# Designing a minibinder for a Holdemania DIP1984 family protein

The target was a DIP1984 family protein from Holdemania, or possibly one domain of it.

Target sequence: MENETLDTALNEISLILRRCEKIQPQFAEGSAQHSLLKNRIAALQAADLLLKRERWGEHTEQGKGQPSAASDAVSQRIKNLTREDFMKALAPIQSIIHKCRAAQVKHAETSATFRRLQKQIDAMNLAETLIHKELAADNSWNEADKL

Starting binder: MTDEEAREELLEVIRGYAPSEEEFEAVRERFAELIERLPAEELQDLADLIIANSGSFEEMLEFLRAAVR

Folding the sequences together gives this model.
Amino acid sequence: MENETLDTALNEISLILRRCEKIQPQFAEGSAQHSLLKNRIAALQAADLLLKRERWGEHTEQGKGQPSAASDAVSQRIKNLTREDFMKALAPIQSIIHKCRAAQVKHAETSATFRRLQKQIDAMNLAETLIHKELAADNSWNEADKL
Amino acid sequence: MTDEEAREELLEVIRGYAPSEEEFEAVRERFAELIERLPAEELQDLADLIIANSGSFEEMLEFLRAAVR
């Protein structure tokens, strides 16, 4: 995976996440909008962690790994997430993709809005791919858990 | 992108949810101060937030109301 692609996706997720977090308190706890944003925030936080791990390469290339307090914190946060947390993240991400695509068809392909929506869709597709990869890896070769 | 270009993009997004020109104009007038004061980055972020989270005119309005705070 190209680092430029990962950096773009991380930036898009950070922007969406920050906006969701900023506006969520304006909705009553227990409201549909508050719950929707809570689920999106949780999903985007999980995606952000997987993208950061992919970018710093703990599971990929040695030369690209950065042994640091930030990398260690990302690894620890991922370990605190369960298989269910990753499974639950898929629906909010898929919902964003669907809504962005539905809005996108209303705009010319040459418009700034179309291109901005495409960047969000690309970031969400990558996040979904990494979540599926995480779920598949968890199933396949965790020999310690099989005991 | 200029602030004016970002305003026009947000208005285009709002128009996509409005069921009529009358309701679009009502929204534009009601939120004119918000739309005028926000810089381009914030306008783009608001448009993206609405698109990602709203499936209806009423849901879009709830996000605009929340943004005024």

All structures and binding effects here were computed rather than measured, and they may be mistaken.

## Binder helix 4 and the acidic positions

The first candidate was F63→M + R69→D. Binder F63, in helix 4, lay against target I23, F27 and L37, while loop residue R69 grazed target Q26. With these mutations, predicted affinity slipped, and the starting design remained the running best. No reliable pose emerged, but methionine may have covered that hydrophobic patch less well than a rigid ring.

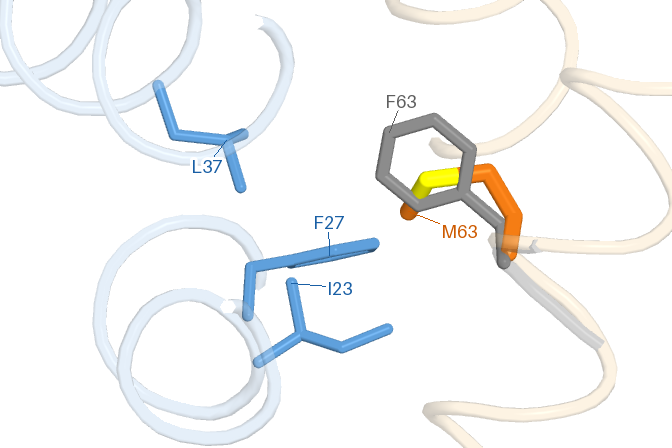
F63→M overlaid on the earlier pose near target I23, F27 and L37, with the old side chain gray, the new one orange and target residues blue. Throughout, dashed lines are the polar contacts of just the one model drawn; only those that persist from model to model count as bonds in the text.

Next came E9→R + E42→Q. In binder helix 1, E9 hydrogen-bonded to target T113 and formed a salt bridge with target R116; E42, in helix 3, had no consistent contact. Relative to the running best, the pair weakened the predicted association. The binding geometry was uncertain, though an arginine facing target R116 would plausibly turn attraction into repulsion.

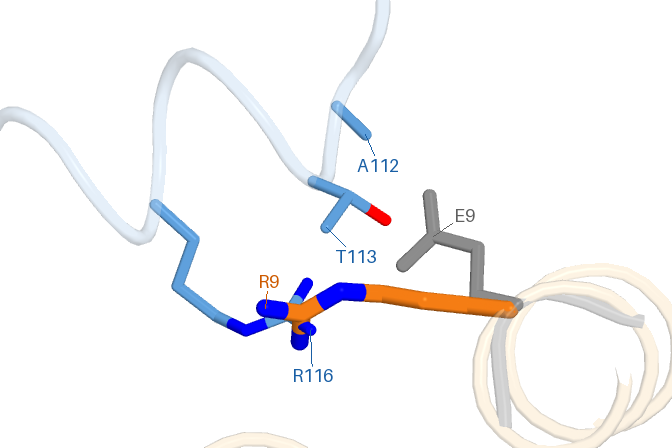
E9→R overlaid on the earlier pose, with target A112, T113 and R116.

E9→S + D48→N replaced two binder acids, in helices 1 and 3, that both paired with target R116. This variant was predicted to underperform the running best. It could not be placed confidently, but neutral side chains cannot form salt bridges, so R116 probably lost both charge partners.

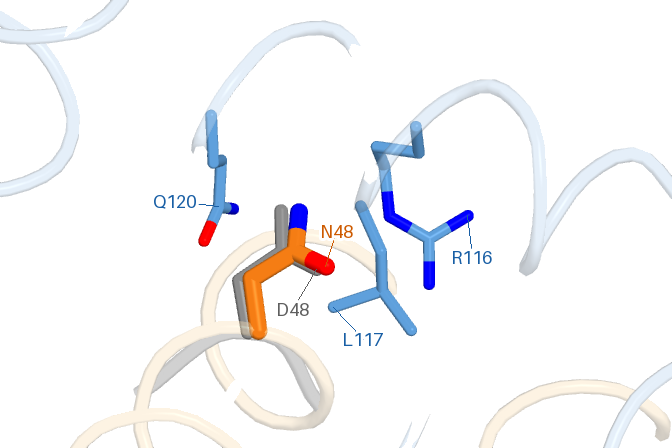
D48→N overlaid on the earlier pose, with target R116, L117 and Q120.

E41→R + E42→W changed two helix 3 glutamates, neither in regular contact with the target. Following these mutations, the modelled complex was less stable and had no dependable pose. The known contacts did not explain this, although losing negative charge near target R18, R19 and K22 might have mattered.

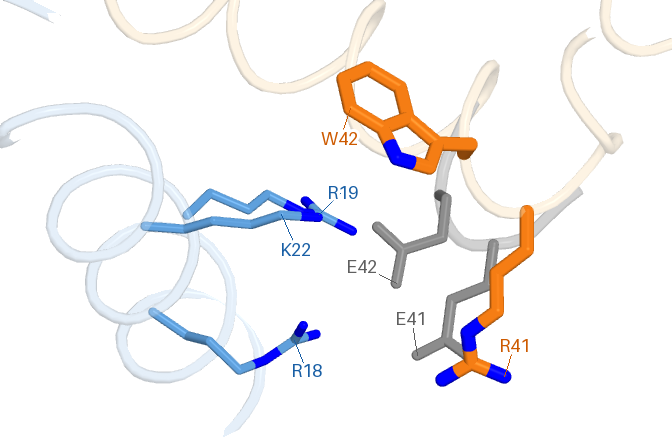
E41→R + E42→W, with target R18, R19 and K22.

## Nonpolar contacts and their neighbors

In I51→A + F63→L, the binder's helix 3 isoleucine had rested on target C100, A103 and L117, and its phenylalanine on target I23, F27 and L37. The candidate was expected to bind more loosely. Its placement was unresolved, but both replacements were smaller and could have left two hydrophobic patches underfilled.

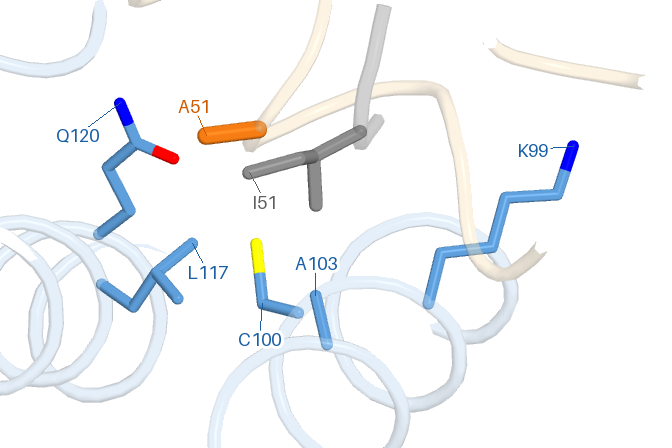
I51→A, with target K99, C100, A103, L117 and Q120.

E12→L + F63→V altered that same ring along with binder E12, which leaned on target H107 from helix 1. The predicted interface was likely worse than that of the running best, and no clear pose formed. Valine probably lacked the ring's reach, though F63 was never changed alone, so its share of these losses was unknown.

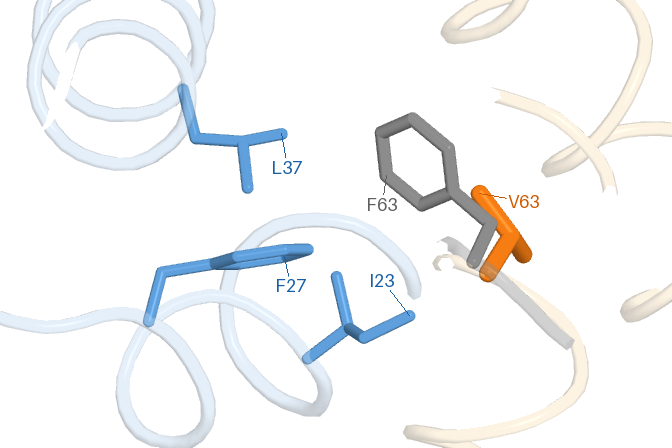
F63→V, with target I23, F27 and L37.

L49→W + A52→N changed the middle of helix 3, where binder L49 touched target R19 and I23, and the A52 backbone hydrogen-bonded to target R40. With this pair, computed affinity fell. There was no trustworthy pose to inspect; tryptophan may have been too bulky, or asparagine poorly suited to its surroundings.

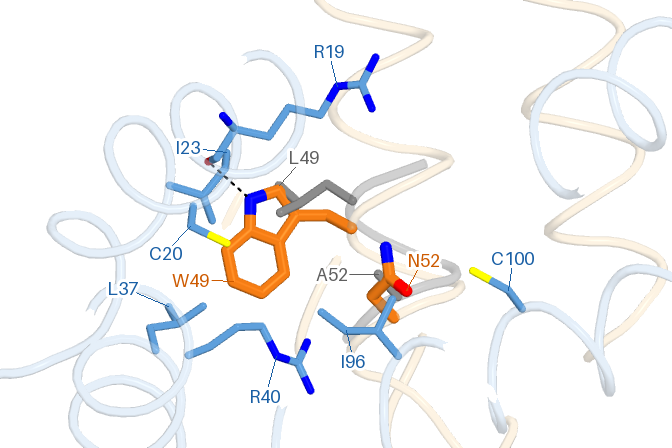
L49→W + A52→N, with target R19, C20, I23, L37, R40, I96 and C100.

L49→F changed only the leucine lying on target R19 and I23. It strengthened the predicted association and became the running best. The ring kept both contacts and also reached target C20 and L37, while binder F63 and A66 lost touch with target I23. In this background, the wider nonpolar coverage apparently outweighed that cost.

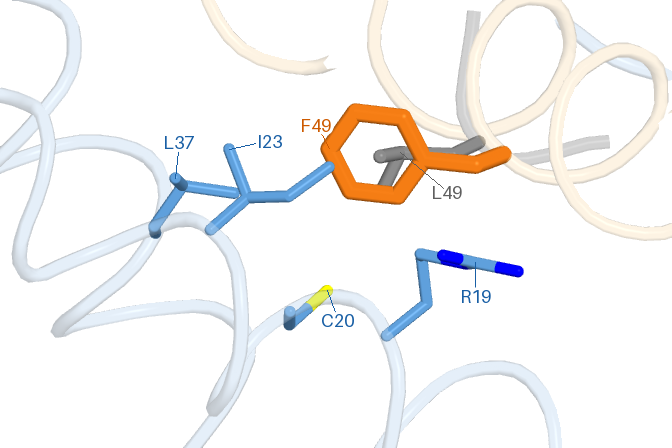
L49→F, with target R19, C20, I23 and L37.

## Helix 3 along target R19 and R40

With F49 in place, binder D45 formed salt bridges with target R18 and R19, and binder R69 rested on target Q26. The D45→Y + R69→Q variant was predicted to underperform the running best. Y45 lay against target L15 and R18, hydrogen-bonding to the latter, while Q69 only brushed target K22 and Q26. Binder E42 picked up target R19, but binder D48 came close to the like-charged target E12, and binder I51 lost target A103. The tyrosine may have nudged helix 3 out of position.

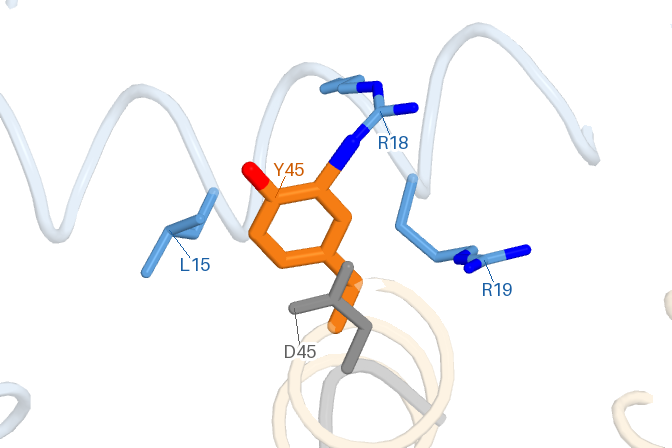
D45→Y, with target L15, R18 and R19.

E42→Q + F49→T replaced a binder glutamate that skimmed target R19 and the ring covering target R19, C20, I23 and L37. Afterward, the modelled complex was far less stable, with no settled pose. Small, polar threonine probably could not cover that patch, although E42→Q may have contributed.

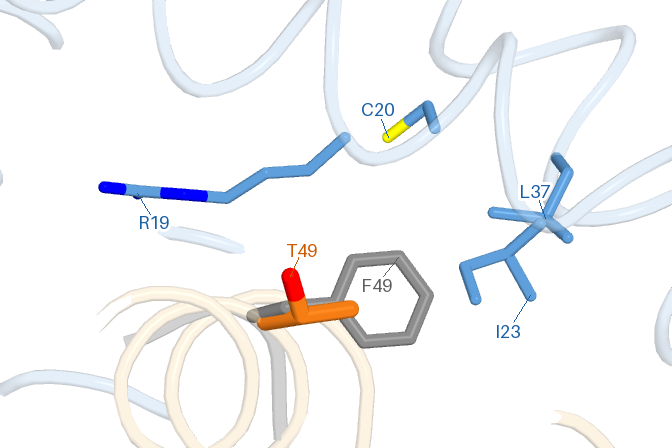
F49→T, with target R19, C20, I23 and L37.

N53→K stood alone. Binder N53 lay against target R40 and hydrogen-bonded to it, with a further backbone hydrogen bond to target K99. The mutant was expected to bind far more loosely. No convincing pose was found, but lysine likely gave up the side-chain hydrogen bond and brought a positive charge toward two basic residues.

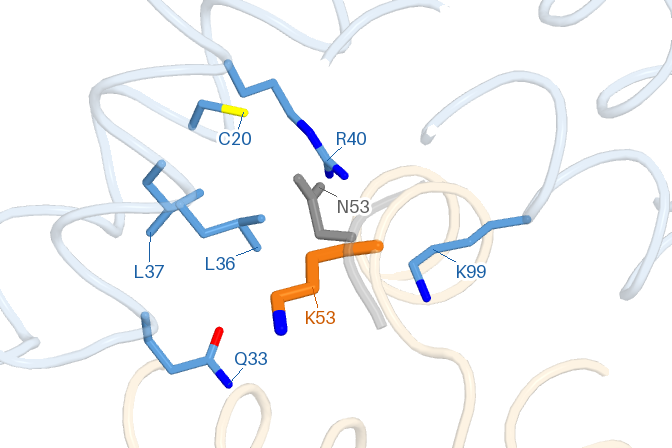
N53→K, with target C20, Q33, L36, L37, R40 and K99.

D45→N + A52→E changed the binder aspartate bridging target R18 and R19, and the alanine whose backbone bonded to target R40. The predicted interface was likely far better, making this the running best. N45 lay against target R19 and hydrogen-bonded to it. E52 kept the backbone bond, reached target I16 and I96, and formed a salt bridge with R19, which binder D48 now also touched. Glutamate seemed to suit both demands here, with a nonpolar stem and a charged tip, though this pair alone could not separate the two mutations.

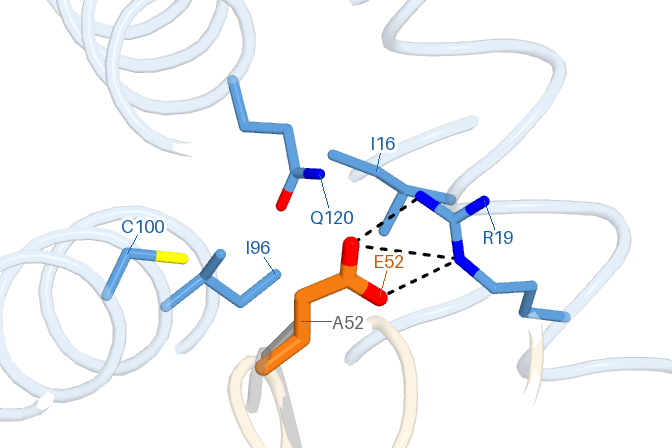
A52→E, with target I16, R19, I96, C100 and Q120.

## Flanking positions and the helix 3 face

E9→A + A66→G trimmed binder E9, which engaged target T113 and R116, and helix 4 residue A66, which sat on target Q26 and F27. With both mutations, predicted affinity dropped steeply. A9 had no lasting contact and G66 only grazed its partners. Among other shifts, binder Q44 lost target R116 and binder E62 lost its hydrogen bond to target Q33. Both flanks probably loosened, and glycine may also have destabilized the helix.

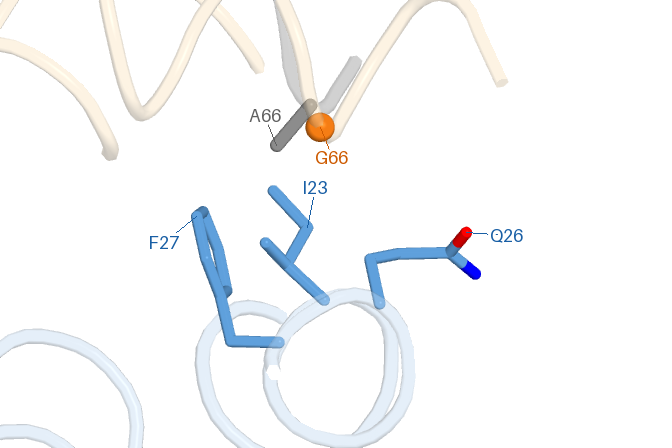
A66→G, with target I23, Q26 and F27.

N45→Y + A66→E replaced the binder asparagine bonded to target R19 and the alanine against target Q26 and F27. Relative to the running best, this greatly weakened the predicted association. The pose was undetermined. Tyrosine had featured in an earlier loss at position 45, and glutamate may have been too large and charged for position 66.

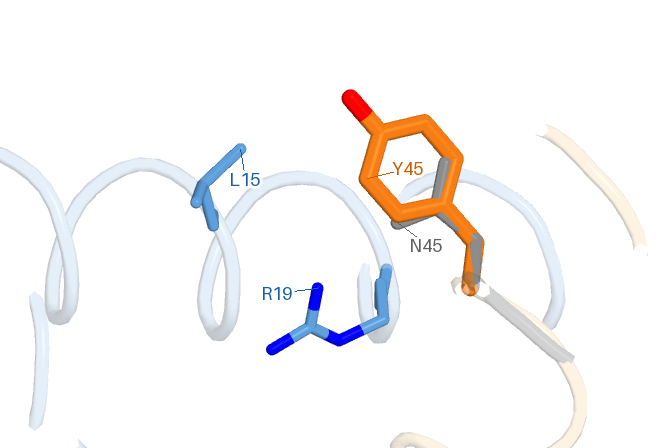
N45→Y overlaid on the earlier pose, with target L15 and R19.

E52→I + S54→G changed the binder glutamate spanning target I16, I96, R19 and R40, plus a loop serine that brushed target K99. This variant was predicted to fall far short of the running best. I52 retained the nonpolar contacts and the backbone bond, and the G54 backbone bonded to target K99. However, the salt bridges from binder positions 52 and 48 to target R19 disappeared, even as binder E42 gained one, and binder G16 lost its bond to target K106. Hydrophobic contact alone seemed insufficient at position 52, though the glycine could have shared the blame.

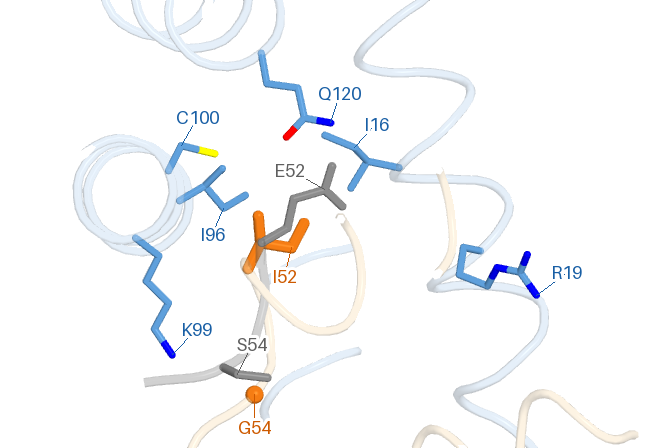
E52→I + S54→G, with target I16, R19, I96, K99, C100 and Q120.

## Binder positions 45 and 49

N45→D restored the original aspartate where asparagine had hydrogen-bonded to target R19. The modelled complex was about equally stable, so the running best kept N45. D45 regained salt bridges with target R18 and R19, and binder E52 touched target Q120, without net benefit. Since either residue served, the earlier large gain most likely came from A52→E.

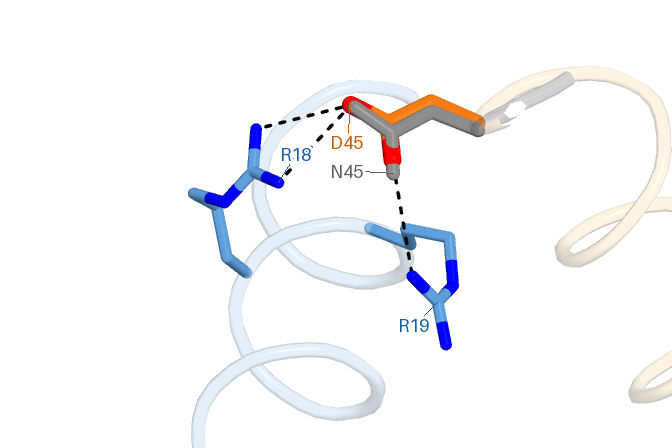
N45→D, with target R18 and R19.

F49→L + V68→A replaced the binder ring on target R19, C20, I23 and L37, and a helix 4 valine with no persistent contact. The candidate was expected to bind more tightly and became the running best. L49 touched only target R19 and I23, but binder F63 and A66 regained I23; A68 made no regular contact. With E52 present, the ring's extra reach may no longer have been worth displacing helix 4, or A68 may have helped indirectly.

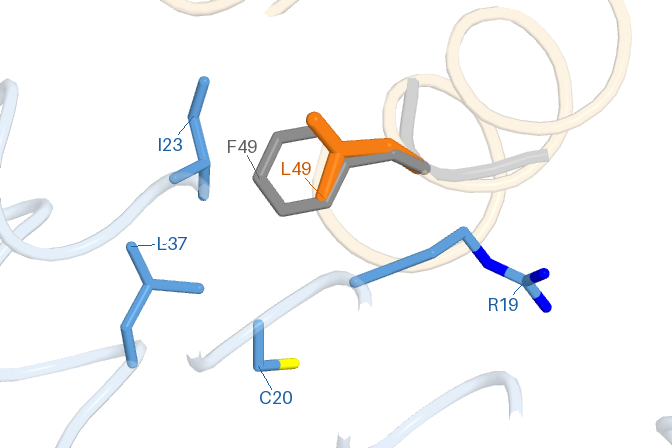
F49→L, with target R19, C20, I23 and L37.

V13→D + L49→N changed a helix 1 valine skimming target H107 and T113, and the leucine on target R19 and I23. The predicted interface was likely far worse than that of the running best. D13 only brushed target K106 and H107. N49 bonded to the backbone of target R19 but lost I23, and hydrogen bonds from binder N45, N53 and E62 vanished. As with threonine, a polar residue seemed a poor match for position 49, although neither was tested alone.

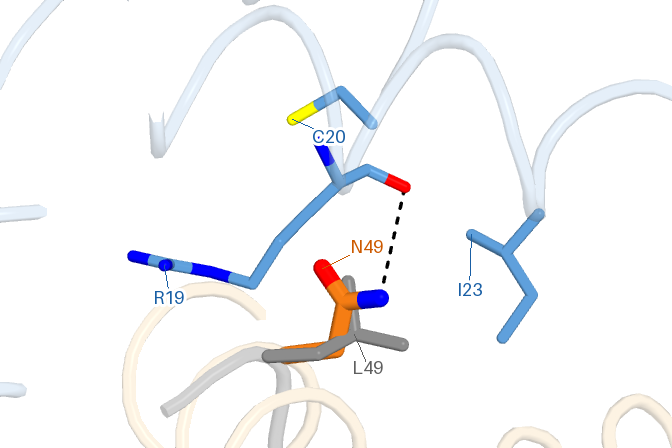
L49→N, with target R19, C20 and I23.

## The whole interface

The best design overall carried D45→N + A52→E + V68→A, with position 49 back at leucine. It had a confidently modelled interface and was predicted to bind far better than the start.

Final binder: MTDEEAREELLEVIRGYAPSEEEFEAVRERFAELIERLPAEELQNLADLIIENSGSFEEMLEFLRAAAR

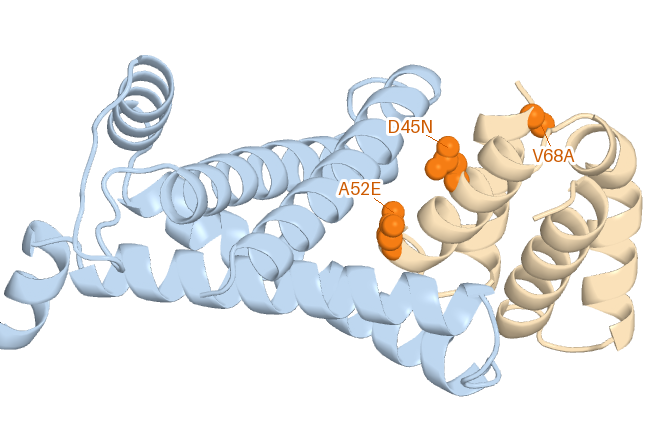
The final complex, with the target pale blue, the binder pale orange and side chains that differ from the start as orange spheres.

The predictions favored a binder that combined nonpolar packing with acidic or neutral polar partners for the target's arginines. On the binder, the strongest case was for glutamate at 52, reaching target I16 while pairing with target R19. Binder N53 served target R40, binder E9 and D48 served target R116, and position 45 accepted asparagine or aspartate.

For packing, the predictions favored leucine or phenylalanine at binder position 49, I51 against target C100, A103 and L117, and F63 with a small A66 over target I23 and F27. They argued most directly against lysine at 53. Paired mutations also cautioned against removing the acids at 9, 48 and 52, shrinking 51 or 63, placing tyrosine at 45, putting glycine or glutamate at 66, and using tryptophan or a polar side chain at 49.